The target was a PKD domain-containing protein from Pedobacter.

Target sequence: MKIEKLIGCLLIVAMSFVACKKTSERVIDCFGESFLLSVHVKVNEANGKQVATEVKYLGSKTISGIKWEYGDGSTESTTGLVGNHTYASAGTYTVKARVSFRDGKSSCEVDPTKNVSIQ

Starting binder sequence: SAFKRAFQRLIDWLKRNPQLTQRQVVEELAAFLAEQRRKGGLNANDEGMVRYLEELARRTLAFLEPDPEQNTEEKRRSFIFFLELFLAVNQ

The predicted pose of the binder on its target:
């Protein structure tokens, strides 16, 4: 569940008080993980168009998977914290890690980003 | 509750002090929580809020220490907004 749905949940609180309160608590807890995540991008010294990406995380939840969006239309799904990509062209790209957390039967998603300059 | 009113005052103060970095905002939260525990009088709901925020503050400071590039104004504004929403959900 994406953080942007928090606002929608708050707007319908009057109509589904108990269900919306429980959903809001889950969304708030997921939002809190965003302060404990970062994306790091390392450009390969030997090939300046090649990057290794990594999520660093210091929270208590289980990361179930990452969908990487490299900013050039390419994506990669990983179960580990590391991605690899080679850009075709120089440019500034936004790398996004769509990080899925498992919380029992529930999941939530937090999407940290990092800009990288490729030469 | 007295805790929730004090927490709202902290949030308002943080918003009036935009020169504070994200690390400083989290440090102020940690100090506020310690004072609230020292004063006592937390009901069960307030106690749960304090426990959650203490752990978040502790982990966030540990996360920021080795990684100063995460100490951004974007994270600061987001964190203050999070505190507002957290208080609202727990009213």
């Amino acid at each position: 569940m994406k953080i942007e749905k928090l606002i929608g949940c708050l707007l319908i609180v009057a109509m589904s008080f108990v269900a919306c309160k429980k959903t809001s608590e889950r969304v708030i807890d997921c939002f809190g993980e965003s302060f404990l995540l970062s994306v790091h991008v390392k450009v390969n010294e030997a090939n300046g168009k090649q990057v290794a990406t990594e999520v660093k995380y210091l929270g208590s939840k289980t990361i179930s998977g990452i969908k990487w969006e490299y900013g050039d239309g390419s994506t990669e799904s990983t179960t580990g914290l590391v991605g690899n990509h080679t850009y075709a062209s120089a440019g500034t790209y936004t790398v996004k890690a769509r990080v899925s957390f498992r919380d029992g039967k529930s999941s939530c998603e937090v999407d940290p980003t990092k800009n990288v300059s490729i030469q | 509750s007295a805790f929730k009113r004090a927490f709202q005052r902290l949030i308002d103060w943080l918003k009036r002090n935009p020169q504070l970095t994200q690390r400083q905002v989290v440090e102020e939260l940690a100090a506020f929580l310690a004072e609230q525990r020292r004063k006592g009088g937390l009901n069960a709901n307030d106690e749960g809020m304090v426990r959650y925020l203490e752990e978040l503050a502790r982990r966030t400071l540990a996360f920021l220490e080795p990684d100063p590039e995460q100490n951004t104004e974007e994270k600061r504004r987001s964190f203050i907004f999070f505190l507002e929403l957290f208080l609202a959900v727990n009213q």

All structures and binding outcomes described here were predicted by computation, and none was measured.

The first mutant carried lysine in place of Leu85, in the binder's fourth helix, and was predicted to bind far more weakly than the parent sequence. The leucine had rested against the target's Leu6, Ile28 and Phe31, whereas the mutant could not be placed on the target with confidence. Burying a charge among such hydrocarbon side chains was probably too costly.

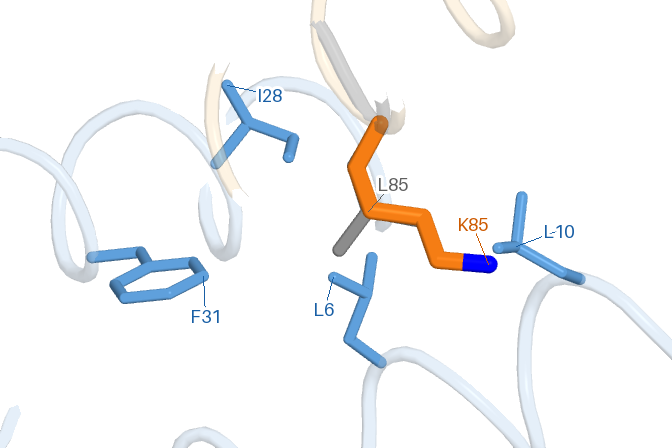
Lysine (orange) in place of Leu85 (gray), laid onto the parent's pose, with target residues Leu6, Leu10, Ile28 and Phe31 in blue. Here and below, any dashes link polar atoms that lie close in one sampled model; some don't hold up in repeat predictions, and the text doesn't count them.

With phenylalanine in place of Val89, a turn further along that helix, binding was expected to fall steeply. Valine had lain against Ser24 and Glu25 of the target helix, and no reliable complex emerged without it. The ring may have been too large for a spot that suited a compact side chain.

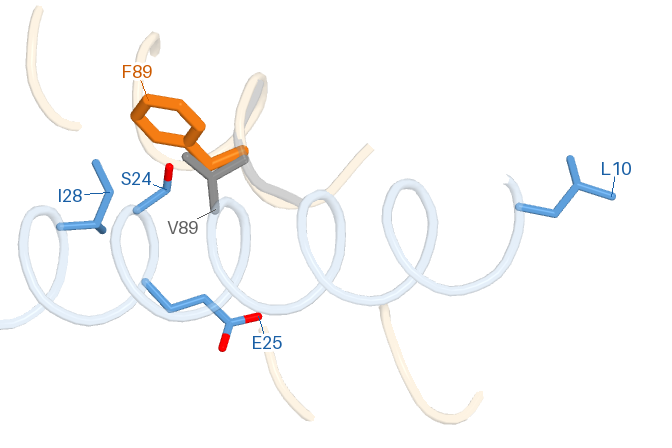
Phenylalanine in place of Val89, near target residues Ser24, Glu25 and Ile28.

Tryptophan in place of Leu85 was predicted to lower affinity greatly. The leucine's contacts with the target's Leu6, Ile28 and Phe31 gave way to an uncertain binding mode. Since tryptophan is also hydrophobic, the site appeared to demand a particular size and shape as well as nonpolar character.

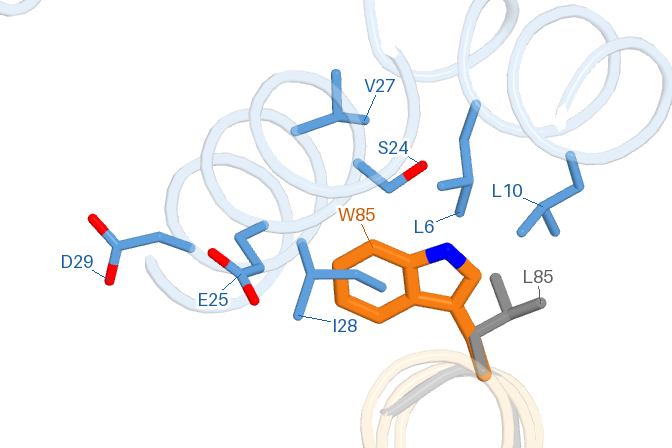
Tryptophan in place of Leu85, laid onto the parent's pose, near target residues including Leu6, Leu10, Val27 and Ile28.

Glutamine in place of Arg59, in the binder's third helix, gave a looser predicted grip. Arginine had reached across the target's Leu36, Gly59 and Ser60 and donated a hydrogen bond to the backbone of Leu58. The shorter glutamine kept only the Leu36 contact, and the bond from binder Asp67 to target His40 also disappeared. Arginine's length and terminal donors seemed necessary to engage this target loop.

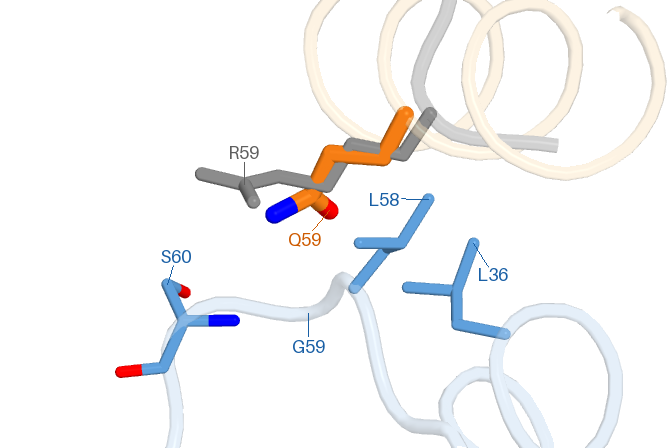
Glutamine in place of Arg59, with target residues Leu36, Leu58, Gly59 and Ser60.

A mutant with tryptophan in place of Phe82, in the fourth helix, was predicted to bind less avidly than the parent sequence. Both rings covered the target's Ile28, Phe31, Gly32 and Phe35. Tryptophan even added a hydrogen bond to the Ile28 backbone, while binder Tyr52 gained one to target Asp29. The contacts therefore did not explain the decline, although phenylalanine may simply have fitted the hollow at Gly32 better.

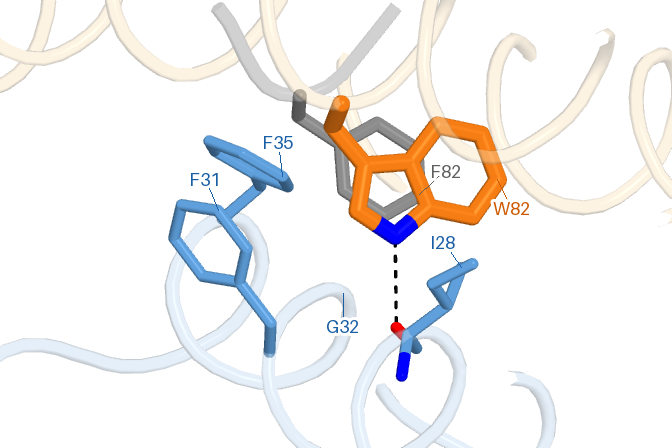
Tryptophan in place of Phe82, with target residues Ile28, Phe31, Gly32 and Phe35.

For glutamate in place of Phe82, computed affinity was much lower than that of the parent sequence. No dependable arrangement of the two proteins was found. A carboxylate could presumably neither reproduce the ring's fit against the target's Ile28, Phe31, Gly32 and Phe35 nor recover there the cost of shedding its water.

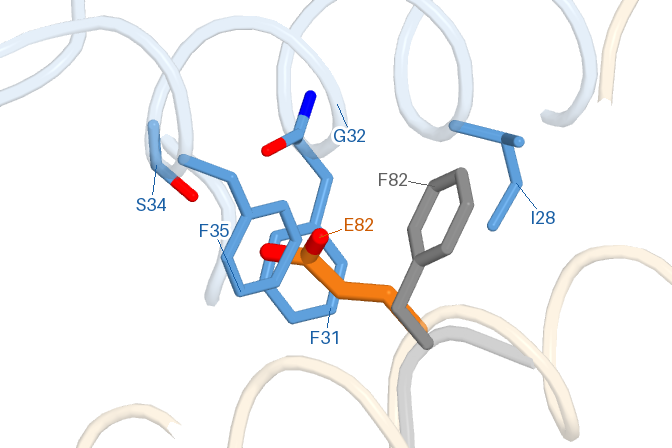
Glutamate in place of Phe82, laid onto the parent's pose, near target residues Ile28, Phe31, Gly32 and Phe35.

The effect of glutamate in place of Gln22, in the second helix, was a large reduction in predicted binding. Glutamine had only grazed the target's Phe35, yet the mutant's position on the target became uncertain. A new charge beside that ring may have been unfavorable, but so slight a contact could not account for the size of the loss.

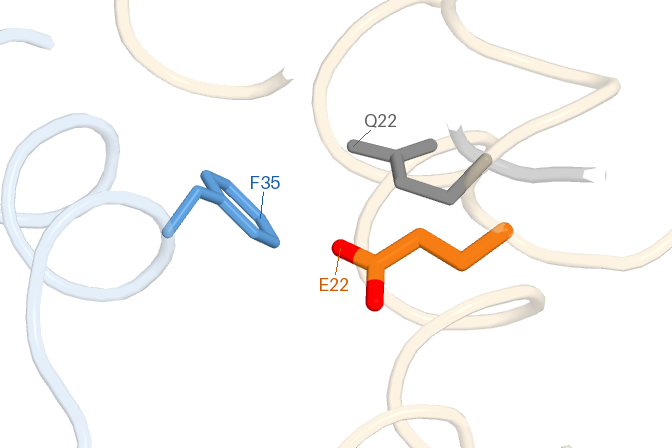
Glutamate in place of Gln22, with target residue Phe35.

With glutamine in place of Thr72, in the loop before the fourth helix, binding was expected to drop sharply. Threonine had made no lasting contact with the target, and the mutant yielded no trustworthy complex, so the contacts offered no explanation. Threonine often caps the start of a helix, and an effect on the binder's own structure was one possibility.

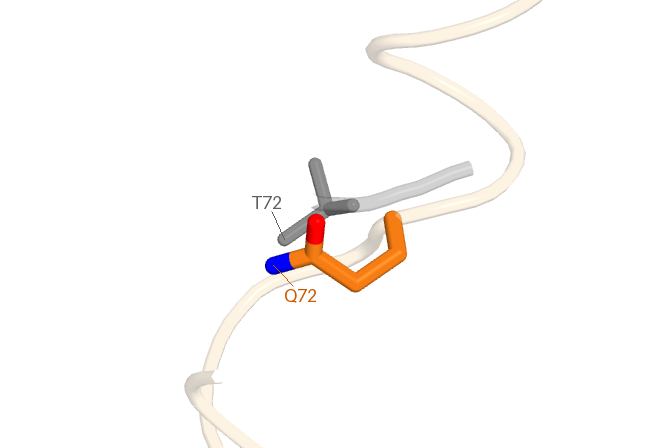
Glutamine in place of Thr72, with no target residue close enough to be drawn.

Arginine in place of Phe63, in the third helix, was classed by the prediction as strongly detrimental to affinity. The ring had sat against the target's Leu36, Leu37, Ser38 and Leu58, where the helix runs into a strand. The mutant had no well-defined placement, suggesting that a flexible, charged side chain was a poor substitute on this leucine-rich surface.

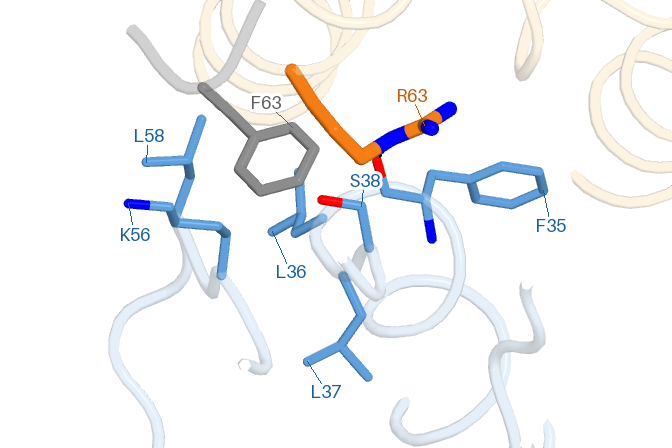
Arginine in place of Phe63, near target residues including Leu36, Leu37, Ser38 and Leu58.

Arginine in place of Tyr52, earlier in the same helix, tightened the modelled grip. Tyrosine had merely brushed the target's Ile28, Asp29 and Gly32, and arginine made no persistent contact at all. Direct contacts thus left the gain unexplained, though a positive charge in the vicinity of Asp29 might have helped from a distance. This mutant became the parent sequence.

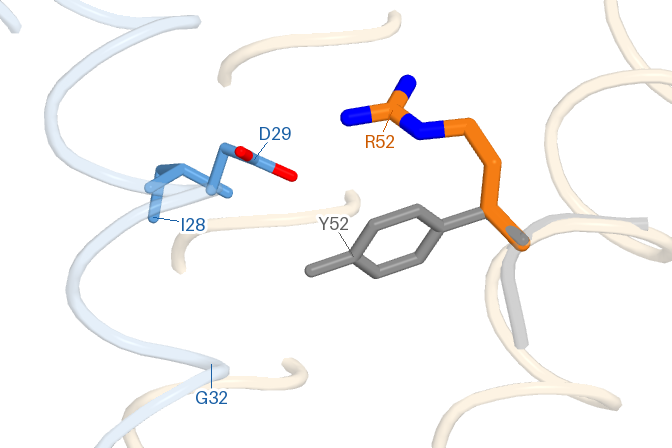
Arginine in place of Tyr52, with target residues Ile28, Asp29 and Gly32.

On that background, alanine in place of Leu85 was predicted to bind far less avidly. Leucine had engaged the target's Ile28 and Phe31, while alanine scarcely reached Ile28. The hydrogen bond from binder Lys75 to the backbone of target Ser34 was lost too. A methyl group apparently left the site underfilled, with consequences as far away as the other end of the helix.

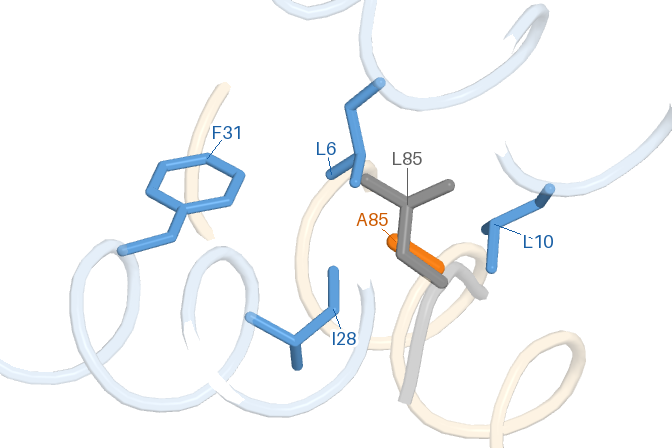
Alanine in place of Leu85, with target residues Leu6, Leu10, Ile28 and Phe31.

Computed affinity was much lower with valine in place of Leu56, in the binder's third helix. Leucine had leaned on the target's Leu36, and the mutant could not be positioned reliably. Valine is shorter and branches next to the backbone, so this outwardly conservative replacement may have cost both reach and helix stability.

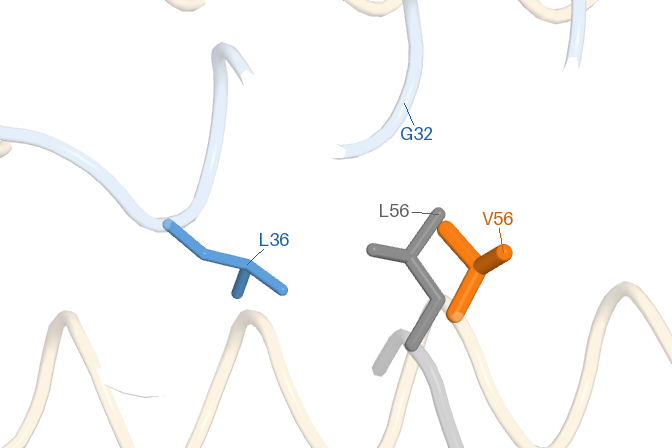
Valine in place of binder Leu56, with target residues Gly32 and Leu36.

Tyrosine in place of Leu85 greatly reduced predicted binding. The leucine's fit against the target's Ile28 and Phe31 was exchanged for a doubtful complex. Together with the lysine, tryptophan and alanine mutants, this pointed to a site that preferred a medium-sized aliphatic side chain to charged, aromatic or very small ones.

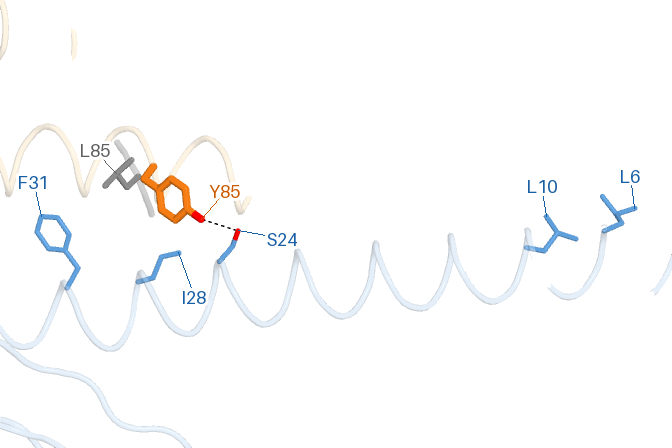
Tyrosine in place of Leu85, near target residues including Leu6, Leu10, Ile28 and Phe31.

With serine in place of Asp67, in the loop after the third helix, binding was expected to decrease. Aspartate had formed a hydrogen bond with His40 on the target strand, whereas serine held no stable contact. Its hydroxyl probably lacked the reach and charge that made the carboxylate a good partner for histidine.

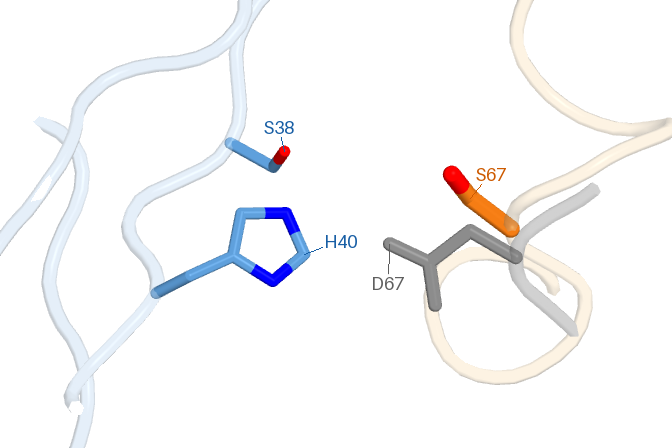
Serine in place of Asp67, with target residues Ser38 and His40.

Isoleucine in place of Thr60, in the third helix, was predicted to enhance affinity. Threonine had only skimmed the target's Phe35 and Leu36, but isoleucine settled against both, and binder Leu56 gained a contact with target Gly32. Exchanging a hydroxyl for an ethyl group kept the branched shape and plausibly filled out the hydrophobic interface. The replacement joined Arg52 in the parent sequence.

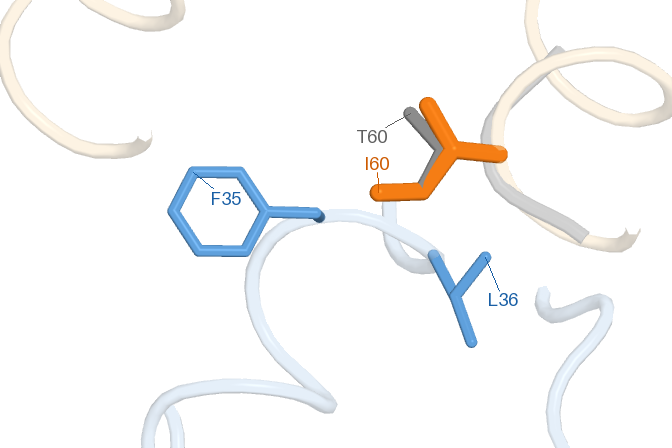
Isoleucine in place of Thr60, with target residues Phe35 and Leu36.

Glutamate in place of Pro66, at the end of the third helix, gave a tighter predicted hold than the parent sequence. Proline had made no regular contact, and glutamate lightly touched the target's Lys56 and Leu58. Meanwhile binder Phe63 came against target Phe35, and binder Asp67 added a hydrogen bond to target Ser38. Removing proline's backbone constraint may have let these neighbors seat better, perhaps aided by attraction to Lys56, although no salt bridge appeared there. The replacement was kept.

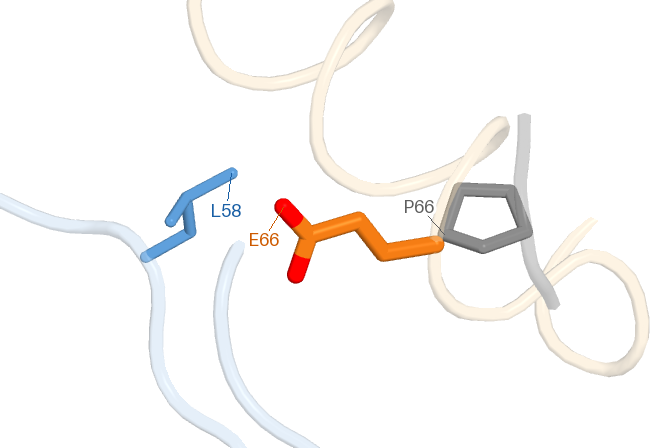
Glutamate in place of Pro66, with target residue Leu58.

The best design thus combined Arg52, Ile60 and Glu66. Its modelled interface was well defined, and it was predicted to bind far better than the starting binder.

Final binder sequence: SAFKRAFQRLIDWLKRNPQLTQRQVVEELAAFLAEQRRKGGLNANDEGMVRRLEELARRILAFLEEDPEQNTEEKRRSFIFFLELFLAVNQ

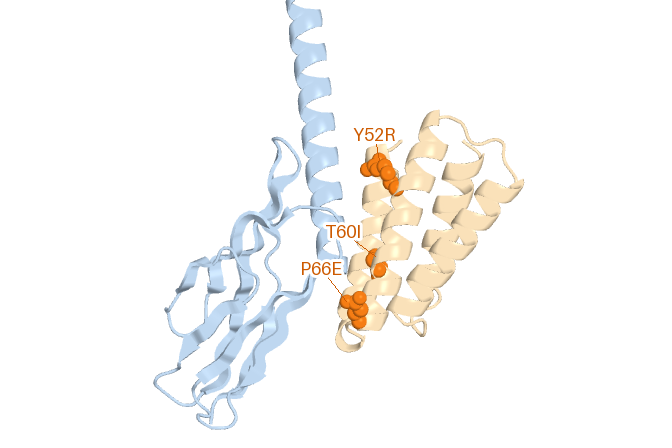
The whole final complex, with the target in pale blue, the binder in pale orange and the side chains that differ from the start as orange spheres.

Overall, the predictions favored close hydrophobic coverage of the target's Ile28, Phe31, Gly32, Phe35 and Leu36. On the binder's fourth helix, this meant phenylalanine at 82, leucine at 85 and a compact valine at 89, supported by Ser78, Phe79, Phe81 and Phe86, which were never varied. On the third helix, it meant leucine at 56, isoleucine at 60 and phenylalanine at 63.

Around that core, the predictions favored polar side chains long enough to meet their partners: binder Arg59 for the backbone of target Leu58, and binder Asp67 for target Ser38 and His40. The binder's Glu69 formed a salt bridge with target Lys114, and its Lys75 bonded to the backbone of target Ser34, though neither was tested. Arginine at 52 and glutamate at 66 were preferred despite little or no direct contact.

The changes to avoid, according to the predictions, were charges at binder positions 63, 82 and 85, added bulk at 82, 85 and 89, and shortened side chains at 56, 59, 67 and 85. Gln22 and Thr72 were also best retained, a reminder that a residue with little or no target contact was not necessarily free to change.